# Variants of a nanobody designed against PilT

The target was the twitching motility protein PilT from Thermotogales.

Target sequence: MRLKVSIRIFGSLSDLTKGVYYFEINPGVGQTIKDCIERLGIPHTEVYFITLNGNFVDFSKIVEDGDFYCVYPHCNLEIDENYSLTPRFKGEPRFVLDIHLGKLSKLLRMFGIYAEYGLVDDFQIVDRAKKIGGIILTRDRKLLMRRDIVYGYIIRSDFPEEQLKEVFEMYELMNWVKPFSRCLECNGELVVVDKESVSGRVPPRVFEMHDEFAMCGNCGKIYWRGTHYEHMAALINEFIKQIQ

Starting nanobody, numbered sequentially along the chain: AVQLQASGGGFVQPGGSLRLSCAASGFDFDTLLMGWFRQAPGKEREFVSAIGSSGRQTYYADSVKGRFTISRDNSKNTVYLQMNSLRAEDTATYYCARFGPRPWGRPSGPSSYDVWGQGTQVTVSS

This is the structural model for those sequences.
Amino acid sequence: MRLKVSIRIFGSLSDLTKGVYYFEINPGVGQTIKDCIERLGIPHTEVYFITLNGNFVDFSKIVEDGDFYCVYPHCNLEIDENYSLTPRFKGEPRFVLDIHLGKLSKLLRMFGIYAEYGLVDDFQIVDRAKKIGGIILTRDRKLLMRRDIVYGYIIRSDFPEEQLKEVFEMYELMNWVKPFSRCLECNGELVVVDKESVSGRVPPRVFEMHDEFAMCGNCGKIYWRGTHYEHMAALINEFIKQIQ
Amino acid sequence: AVQLQASGGGFVQPGGSLRLSCAASGFDFDTLLMGWFRQAPGKEREFVSAIGSSGRQTYYADSVKGRFTISRDNSKNTVYLQMNSLRAEDTATYYCARFGPRPWGRPSGPSSYDVWGQGTQVTVSS
Repeated sequence: MRLKVSIRIFGSLSDLTKGVYYFEINPGVGQTIKDCIERLGIPHTEVYFITLNGNFVDFSKIVEDGDFYCVYPHCNLEIDENYSLTPRFKGEPRFVLDIHLGKLSKLLRMFGIYAEYGLVDDFQIVDRAKKIGGIILTRDRKLLMRRDIVYGYIIRSDFPEEQLKEVFEMYELMNWVKPFSRCLECNGELVVVDKESVSGRVPPRVFEMHDEFAMCGNCGKIYWRGTHYEHMAALINEFIKQIQ
Repeated sequence: AVQLQASGGGFVQPGGSLRLSCAASGFDFDTLLMGWFRQAPGKEREFVSAIGSSGRQTYYADSVKGRFTISRDNSKNTVYLQMNSLRAEDTATYYCARFGPRPWGRPSGPSSYDVWGQGTQVTVSS
């Protein structure tokens, strides 16, 4: 016998369901509300709280015939945090991005946001995020359906600039912008170095024209305030104007 | 809790050597630059050395270049300072610190560091 269960989702969660926000589903006996939500394509990491007929429930609630659930994303709505199913991320975000988000990783690093990129294996991504208390950014819903993930977000847009906007809004990244503090190539820290230490490692006319250089402490890539810097600074300023 | 525990200080005669250690805990050590600073009584805290997250990039104050060597072991969450050819003016409390990434941050600037160890005393006297 299949049950009849109604689910209403709110806010950004409907992005994951092609704009559909109300569902009548027929789960089997013994299925949890978590199973039902994840079957709709919504990872538990994006669920702030759930109500059943107006009362808070947790992920372990076994669904019953005639149940009506409301599923809420992290949002401005304030609740008693004892009923929160996934904690709101607190502090400076540290992201771990799947291999398909390479352009987004460089954009985040341009703003000085910690963004690890390059791991291909899902187990490695999860293990790394757990080690650093990081947030997984991915387009792969199955990656975030793993029960041991606390922080994760499904990137909605195909376009890196829109992806950046999503992440800035979701995690309030304006509080953490530190341009030119992170290497675009490897996420390492950038520090000012003596001009003499880069002799022979940059084009001769760059060496002659510039007195200040920064270097990545991880990979050794060298940066300076040239045309590339000016383009990045302009992009940063334009983006900040757009999201304010 | 984020902690830095400096050790290895002591009394040594001029020309001698010491190796300082700084054990880190409570953060992902292999993602951050680490530094050594020193402070003599009545003086400002002064930059000694820094090392990038991979251990490949190193930085030294002019007063210690050629005599001191910074290194790190990311598997042990520890940064080291090998001090050779010690002089009386090297006498100070030595502090390790964790760099906080920032726009055009200078490894020599103490304001660039967000966590500090308790320090270990180095005394160079005949």

All structures and outcomes described here were predicted computationally rather than measured, and real binding may differ.

## Arginine in place of Leu33, glycine in place of Ser54

In the starting nanobody, which served as the first lead, Leu33 of CDR1 rested against the target's Glu189 and Val191 and made a backbone hydrogen bond to Glu189. Ser54 of CDR2 lay against the target's Asn218 and hydrogen-bonded to its backbone. Introduced together, arginine and glycine produced a large loss in predicted binding. No reliable complex emerged. A charge beside nonpolar Val191 or the missing serine hydroxyl could have been responsible.

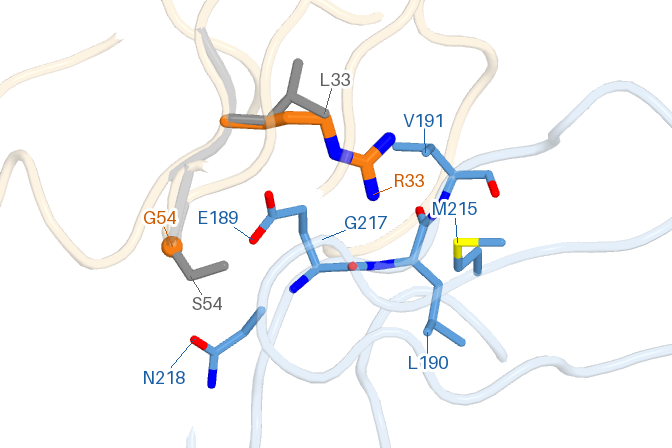
Arginine in place of Leu33 and glycine in place of Ser54, overlaid on the earlier pose near Glu189, Val191 and Asn218, with old side chains gray, new ones orange and target residues blue. Here and below, any dashes link polar atoms that lie close in one sampled model; the text follows the consensus of the predictions, so the two can differ.

## Valine in place of Gly52, tyrosine in place of Trp104

Gly52 of CDR2 only grazed the target's Glu189 and Gly217, whereas Trp104 of CDR3 nestled among target residues Val192, Glu212, Phe213, Ala214, Trp224, Arg225 and Tyr229. This variant was predicted to bind far less tightly than the current lead. Its placement was uncertain, but tyrosine may have underfilled the tryptophan site, or valine may have crowded CDR2.

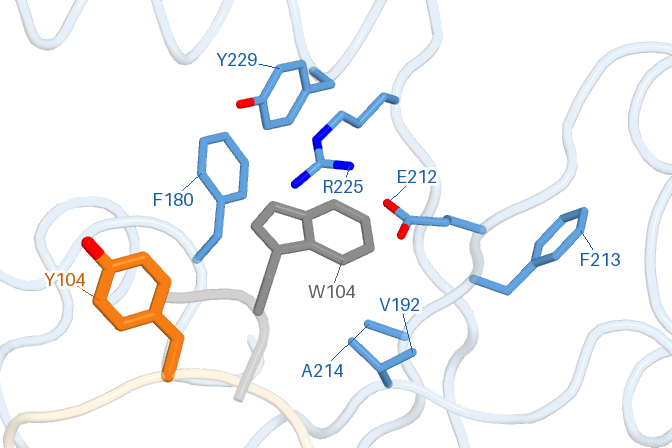
Tyrosine in place of Trp104, overlaid on the earlier pose near the target's Val192, Arg225 and Tyr229.

## Leucine in place of Gln57, isoleucine in place of Trp104

Gln57 of CDR2 touched the target's Gly217, while the binder's Trp104 occupied its broad, partly aromatic site. Once both edits were made, the binder was expected to grip far more loosely than the current lead. New contacts could not be assigned, although a small branched side chain would plausibly replace a flat indole ring poorly.

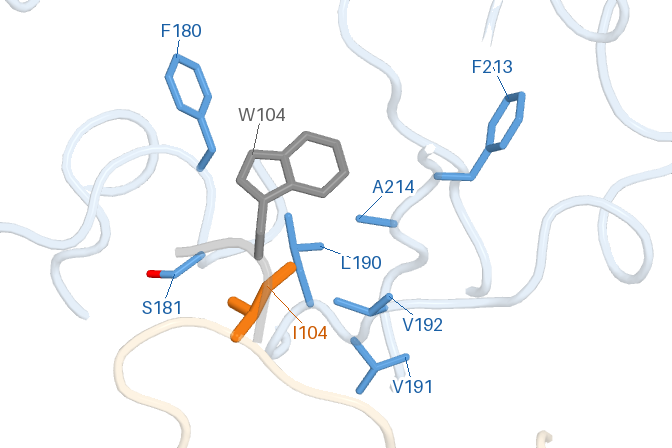
Isoleucine in place of Trp104, with the target's Phe180, Val192 and Ala214.

## Histidine in place of Arg56, glutamate in place of Pro103

Arg56 of CDR2 hydrogen-bonded to the target's Asn218 backbone, and Pro103 of CDR3 leaned on the target's Lys178 and Pro179. The edited binder greatly underperformed the current lead in the prediction. No dependable pose was obtained. Removing proline may have loosened the loop immediately before Trp104, though that edit was not tested alone.

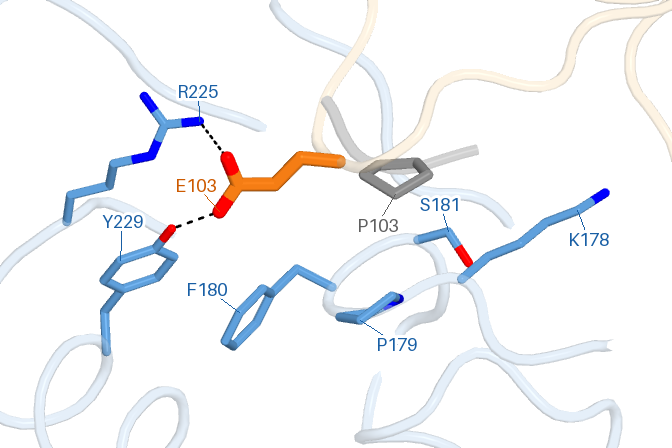
Glutamate in place of Pro103, with the target's Lys178 and Pro179.

## Valine in place of Leu33, alanine in place of Gly105

The binder's Leu33 contacted the target's Glu189 and Val191, and Gly105 of CDR3 shared a backbone hydrogen bond with the target's Val192. With valine and alanine in place, the target was predicted to be engaged better than by the current lead, and both edits were carried forward.

Both positions kept their backbone hydrogen bonds. Val33 still lay against Val191 but no longer against Glu189, and the binder's Arg56 lost its bond to the target's Asn218. These contacts did not explain the gain; alanine, being less flexible than glycine, may have steadied CDR3.

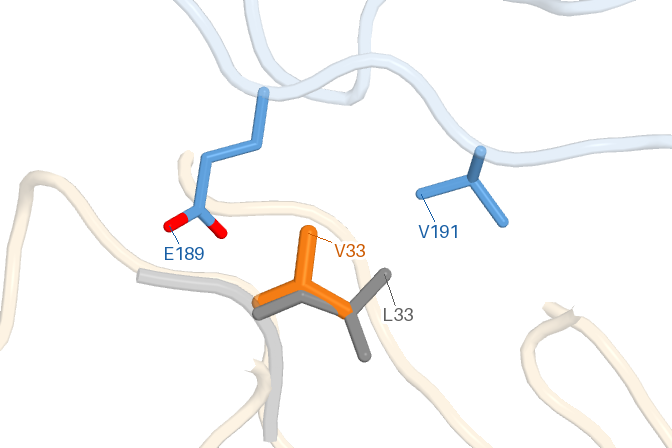
Valine in place of Leu33, with the target's Glu189 and Val191.

## Tyrosine in place of Ser54, histidine in place of Arg56

In the new lead, Ser54 hydrogen-bonded to the backbone of the target's Asn218, a residue that Arg56 now only brushed. Introduced into this lead, the two edits produced a loss in predicted binding.

His56 formed hydrogen bonds to Asn218, and the binder's Ser53 settled against it, but Tyr54 scarcely reached it. The new contacts apparently failed to compensate for the close fit of the small serine.

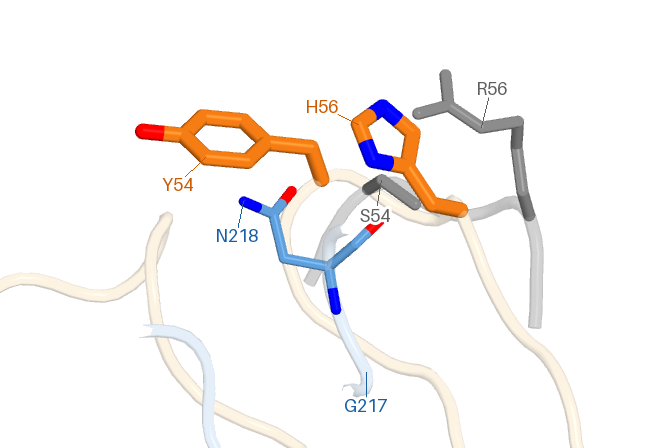
Tyrosine in place of Ser54 and histidine in place of Arg56, with the target's Gly217 and Asn218.

## Glutamate in place of Asp28, proline in place of Arg56

Asp28 of CDR1 formed salt bridges with Arg128 and Lys131 on a target helix, touched its Ile132, and lay near the target's like-charged Glu116. The binder's Arg56 made little contact. The variant was computed to bind less tightly than the current lead.

Glu28 retained the Ile132 contact but neither salt bridge, although the binder's Asp30 paired with Arg128. Pro56 made no lasting contact. The longer acid may have misplaced its charge, or proline may have strained CDR2.

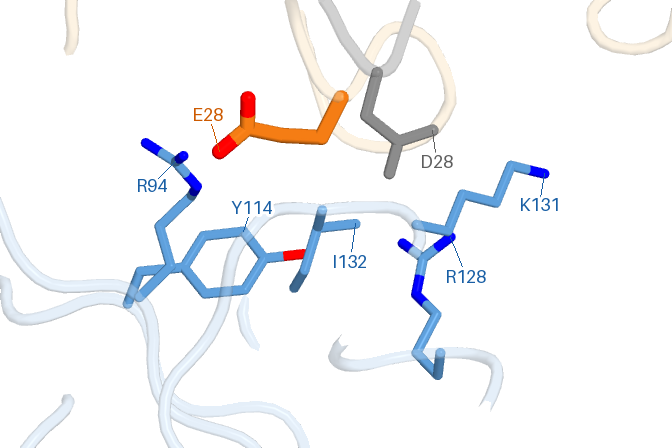
Glutamate in place of Asp28, with the target's Arg128, Lys131 and Ile132.

## Alanine in place of Phe99, histidine in place of Arg106

In CDR3, Phe99 covered the target's Glu189 and Val191, while Arg106 lay along the target's Val192 and formed a salt bridge with Glu212. Once edited, the binder was expected to hold the target far more loosely than the current lead did. It could not be positioned reliably. Losing the aromatic ring, the long cationic side chain or both offered a plausible explanation.

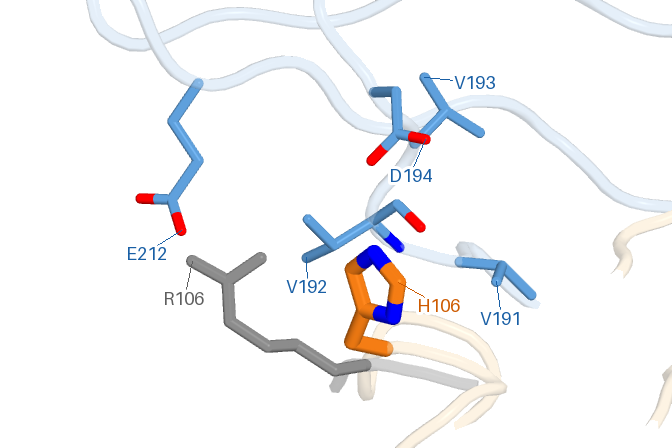
Histidine in place of Arg106, overlaid on the earlier pose near the target's Val192 and Glu212.

## Tyrosine in place of both Val33 and Trp104

The binder's Val33 touched the target's Val191, and Trp104 reached across target residues including Val192, Trp224 and Tyr229. The binder with both tyrosines fell far short of the current lead in predicted binding. Its pose was unresolved. Because tyrosine at 104 had already accompanied a large loss, that edit was the likelier cause.

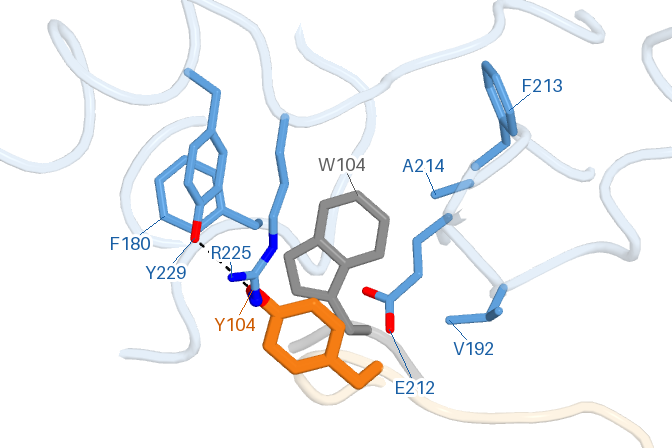
Tyrosine in place of Trp104, with the target's Val192, Phe213 and Tyr229.

## Isoleucine in place of Tyr59, tyrosine in place of Arg106

Tyr59 of CDR2 rested on Val191 and Val193 of a target strand, and the binder's Arg106 paired with the target's Glu212. With these edits in place, modelled engagement was far worse than for the current lead. No trustworthy arrangement was found. Neutral tyrosine could not have preserved the salt bridge, and isoleucine may also have covered the valines less well.

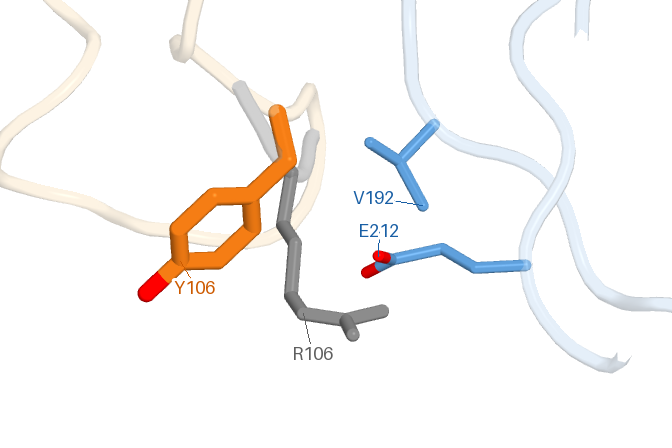
Tyrosine in place of Arg106, overlaid on the earlier pose near the target's Val192 and Glu212.

## Lysine in place of Asp28, leucine in place of Ala105

The binder's Asp28 paired with the target's Arg128 and Lys131, while Ala105 bonded backbone to backbone with the target's Val192. Introduced into the current lead, lysine and leucine produced a large drop in computed binding. The geometry remained uncertain, but lysine could have been repelled by the basic helix, and leucine could have obstructed the backbone pairing.

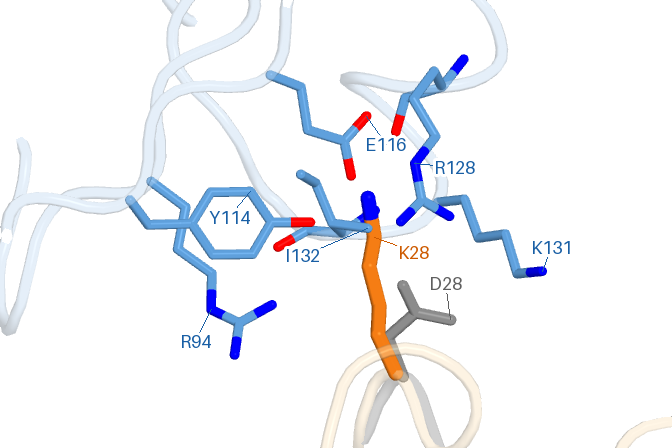
Lysine in place of Asp28, overlaid on the earlier pose near the target's Glu116, Arg128 and Lys131.

## Glycine in place of Ser54, glutamate in place of Arg102

The binder's Ser54 hydrogen-bonded to the target's Asn218, whereas Arg102 of CDR3 merely skimmed the target's Phe180 and Ser181. This variant was predicted to bind much less tightly than the current lead. No convincing complex formed. Loss of the serine hydroxyl was again a candidate cause, although the charge reversal might have mattered even without close contact.

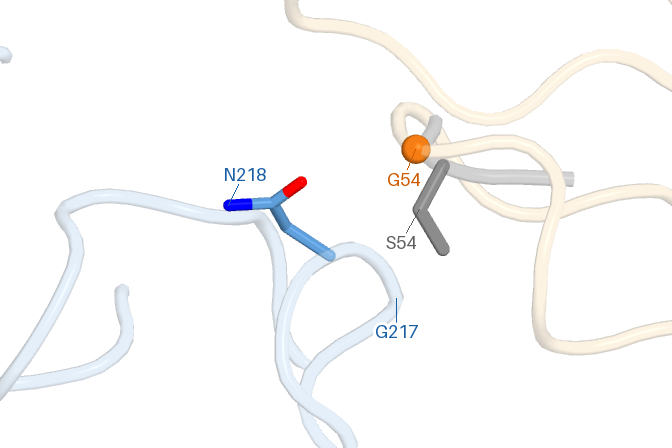
Glycine in place of Ser54, with the target's Gly217 and Asn218.

## Histidine in place of Arg102, leucine in place of Ala105

Within CDR3, Arg102 lightly touched the target's Phe180 and Ser181, and Ala105 held the backbone of the target's Val192. Once these edits were made, the expected grip was far looser than that of the current lead. The model gave no secure pose, but a second large loss involving leucine suggested limited room at 105.

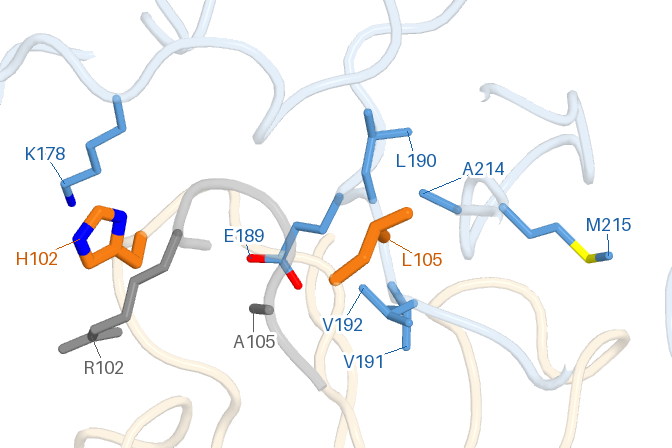
Leucine in place of Ala105 and histidine in place of Arg102, overlaid on the earlier pose near the target's Lys178, Val191 and Val192.

## Serine in place of Gly55, phenylalanine in place of Trp104

Gly55 of CDR2 had no persistent target contact, in contrast to the extensively packed Trp104 of CDR3. The binder carrying serine and phenylalanine was predicted to underperform the current lead by a wide margin. Its contacts could not be established. Aromatic character alone seemed insufficient at 104, though serine might also have disturbed the CDR2 turn.

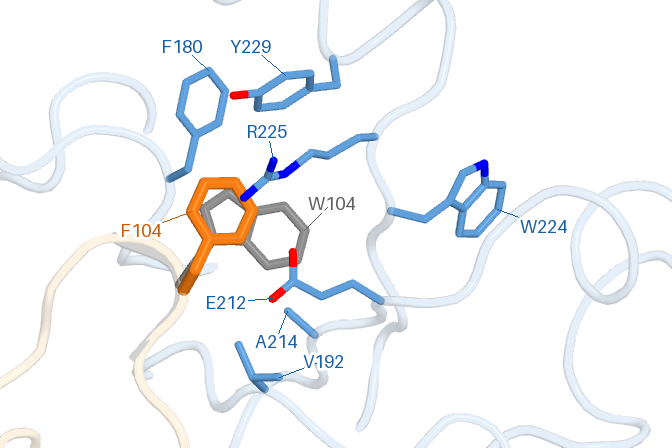
Phenylalanine in place of Trp104, with the target's Trp224, Arg225 and Tyr229.

## Glutamate in place of Arg102, leucine in place of Ala105

The binder's Arg102 bordered the target's Phe180 and Ser181, and Ala105 was hydrogen-bonded to the target's Val192. With glutamate and leucine in place, predicted engagement was far poorer than for the current lead. No binding mode was well defined. Leucine at 105 had now fared badly alongside three different edits, which implicated its bulk without isolating it.

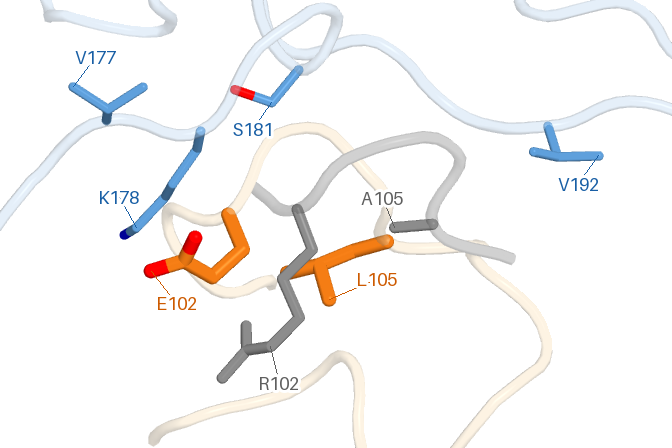
Leucine in place of Ala105 and glutamate in place of Arg102, overlaid on the earlier pose near the target's Lys178, Ser181 and Val192.

## Lysine in place of Leu32, tryptophan in place of Val33

In CDR1, Leu32 made only glancing contact with the target's Arg94 and Glu189. Val33 touched the target's Val191 and bonded to Glu189 through its own backbone. Introduced into the current lead, the edits produced a large gain in predicted binding, and both were carried forward.

Lys32 lay against Glu189 and formed a salt bridge with it. Trp33 kept the backbone bond, added a hydrogen bond to the Glu189 backbone, and spread across the target's Glu189, Val191 and Gly217. In CDR2, Ser53 and Ser54 gained hydrogen bonds to the Gly217 backbone and Arg56 regained its bond to the target's Asn218, although Tyr59 lost contact with Val191. Complementary charge and a broad ring able to donate a hydrogen bond probably both helped, but their shares could not be separated.

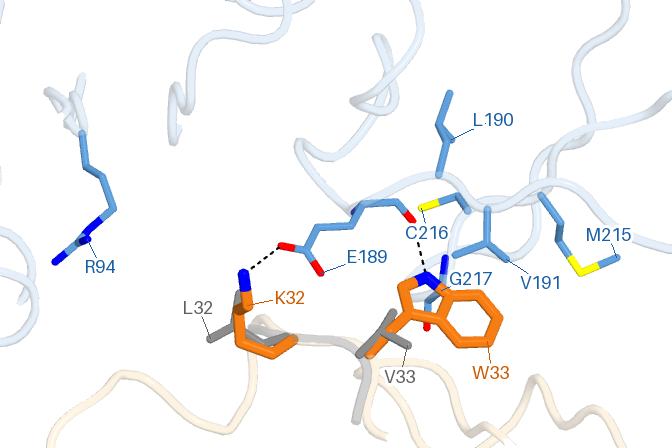
Tryptophan in place of Val33 and lysine in place of Leu32, with the target's Glu189, Val191 and Gly217.

## Glycine in place of Ser53, phenylalanine in place of Arg56

The binder's Ser53 bonded to the target's Gly217 backbone through both its main chain and its hydroxyl, and Arg56 bonded to the target's Asn218 backbone. Once both were replaced, the binder was expected to grip more loosely than the current lead.

Gly53 kept only the main-chain bond, and Phe56 found no stable partner. The loss of side-chain hydrogen bonds to this target loop was the likely reason.

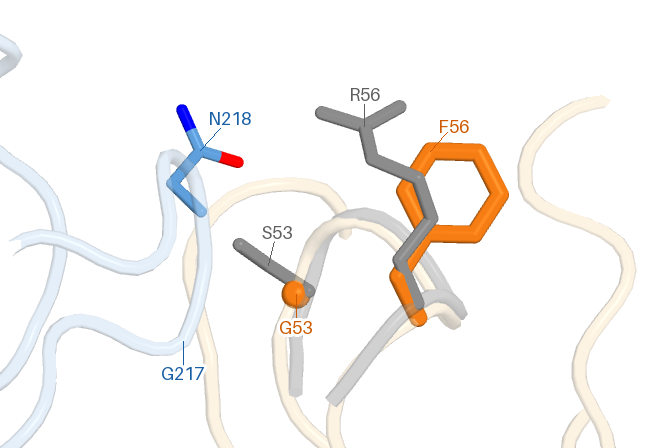
Glycine in place of Ser53 and phenylalanine in place of Arg56, with the target's Gly217 and Asn218.

## The final design and what the predictions favored

The highest-ranked design carried lysine in place of Leu32, tryptophan in place of the original Leu33, and alanine in place of Gly105. It was predicted to bind far better than the starting nanobody, and its interface was modelled with confidence.

Final sequence: AVQLQASGGGFVQPGGSLRLSCAASGFDFDTKWMGWFRQAPGKEREFVSAIGSSGRQTYYADSVKGRFTISRDNSKNTVYLQMNSLRAEDTATYYCARFGPRPWARPSGPSSYDVWGQGTQVTVSS

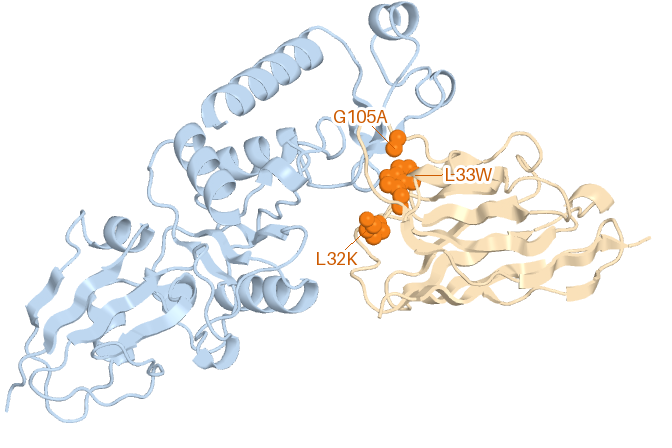
The whole final complex, with the target pale blue, the binder pale orange and side chains that differ from the start as orange spheres.

Because every variant combined two edits, preferences at single positions remained inferences. In CDR1, the predictions favored a short acid at 28 facing the target's Arg128 and Lys131, a cation at 32 beside its Glu189, and tryptophan at 33 over its Val191 and Gly217. In CDR2, they favored small hydrogen-bonding serines at 53 and 54 against the target's Gly217 and Asn218, with arginine retained at 56 and tyrosine at 59.

In CDR3, they favored keeping Phe99 and Pro103, with tryptophan at 104 filling the broad site around the target's Trp224 and Tyr229, a small residue at 105 pairing with the backbone of its Val192, and arginine at 106 reaching its Glu212. The changes to avoid, on these predictions, were smaller side chains at 104, bulk at 105, a positive charge at 28, and removal of either the charge at 106 or the serines at 53 and 54.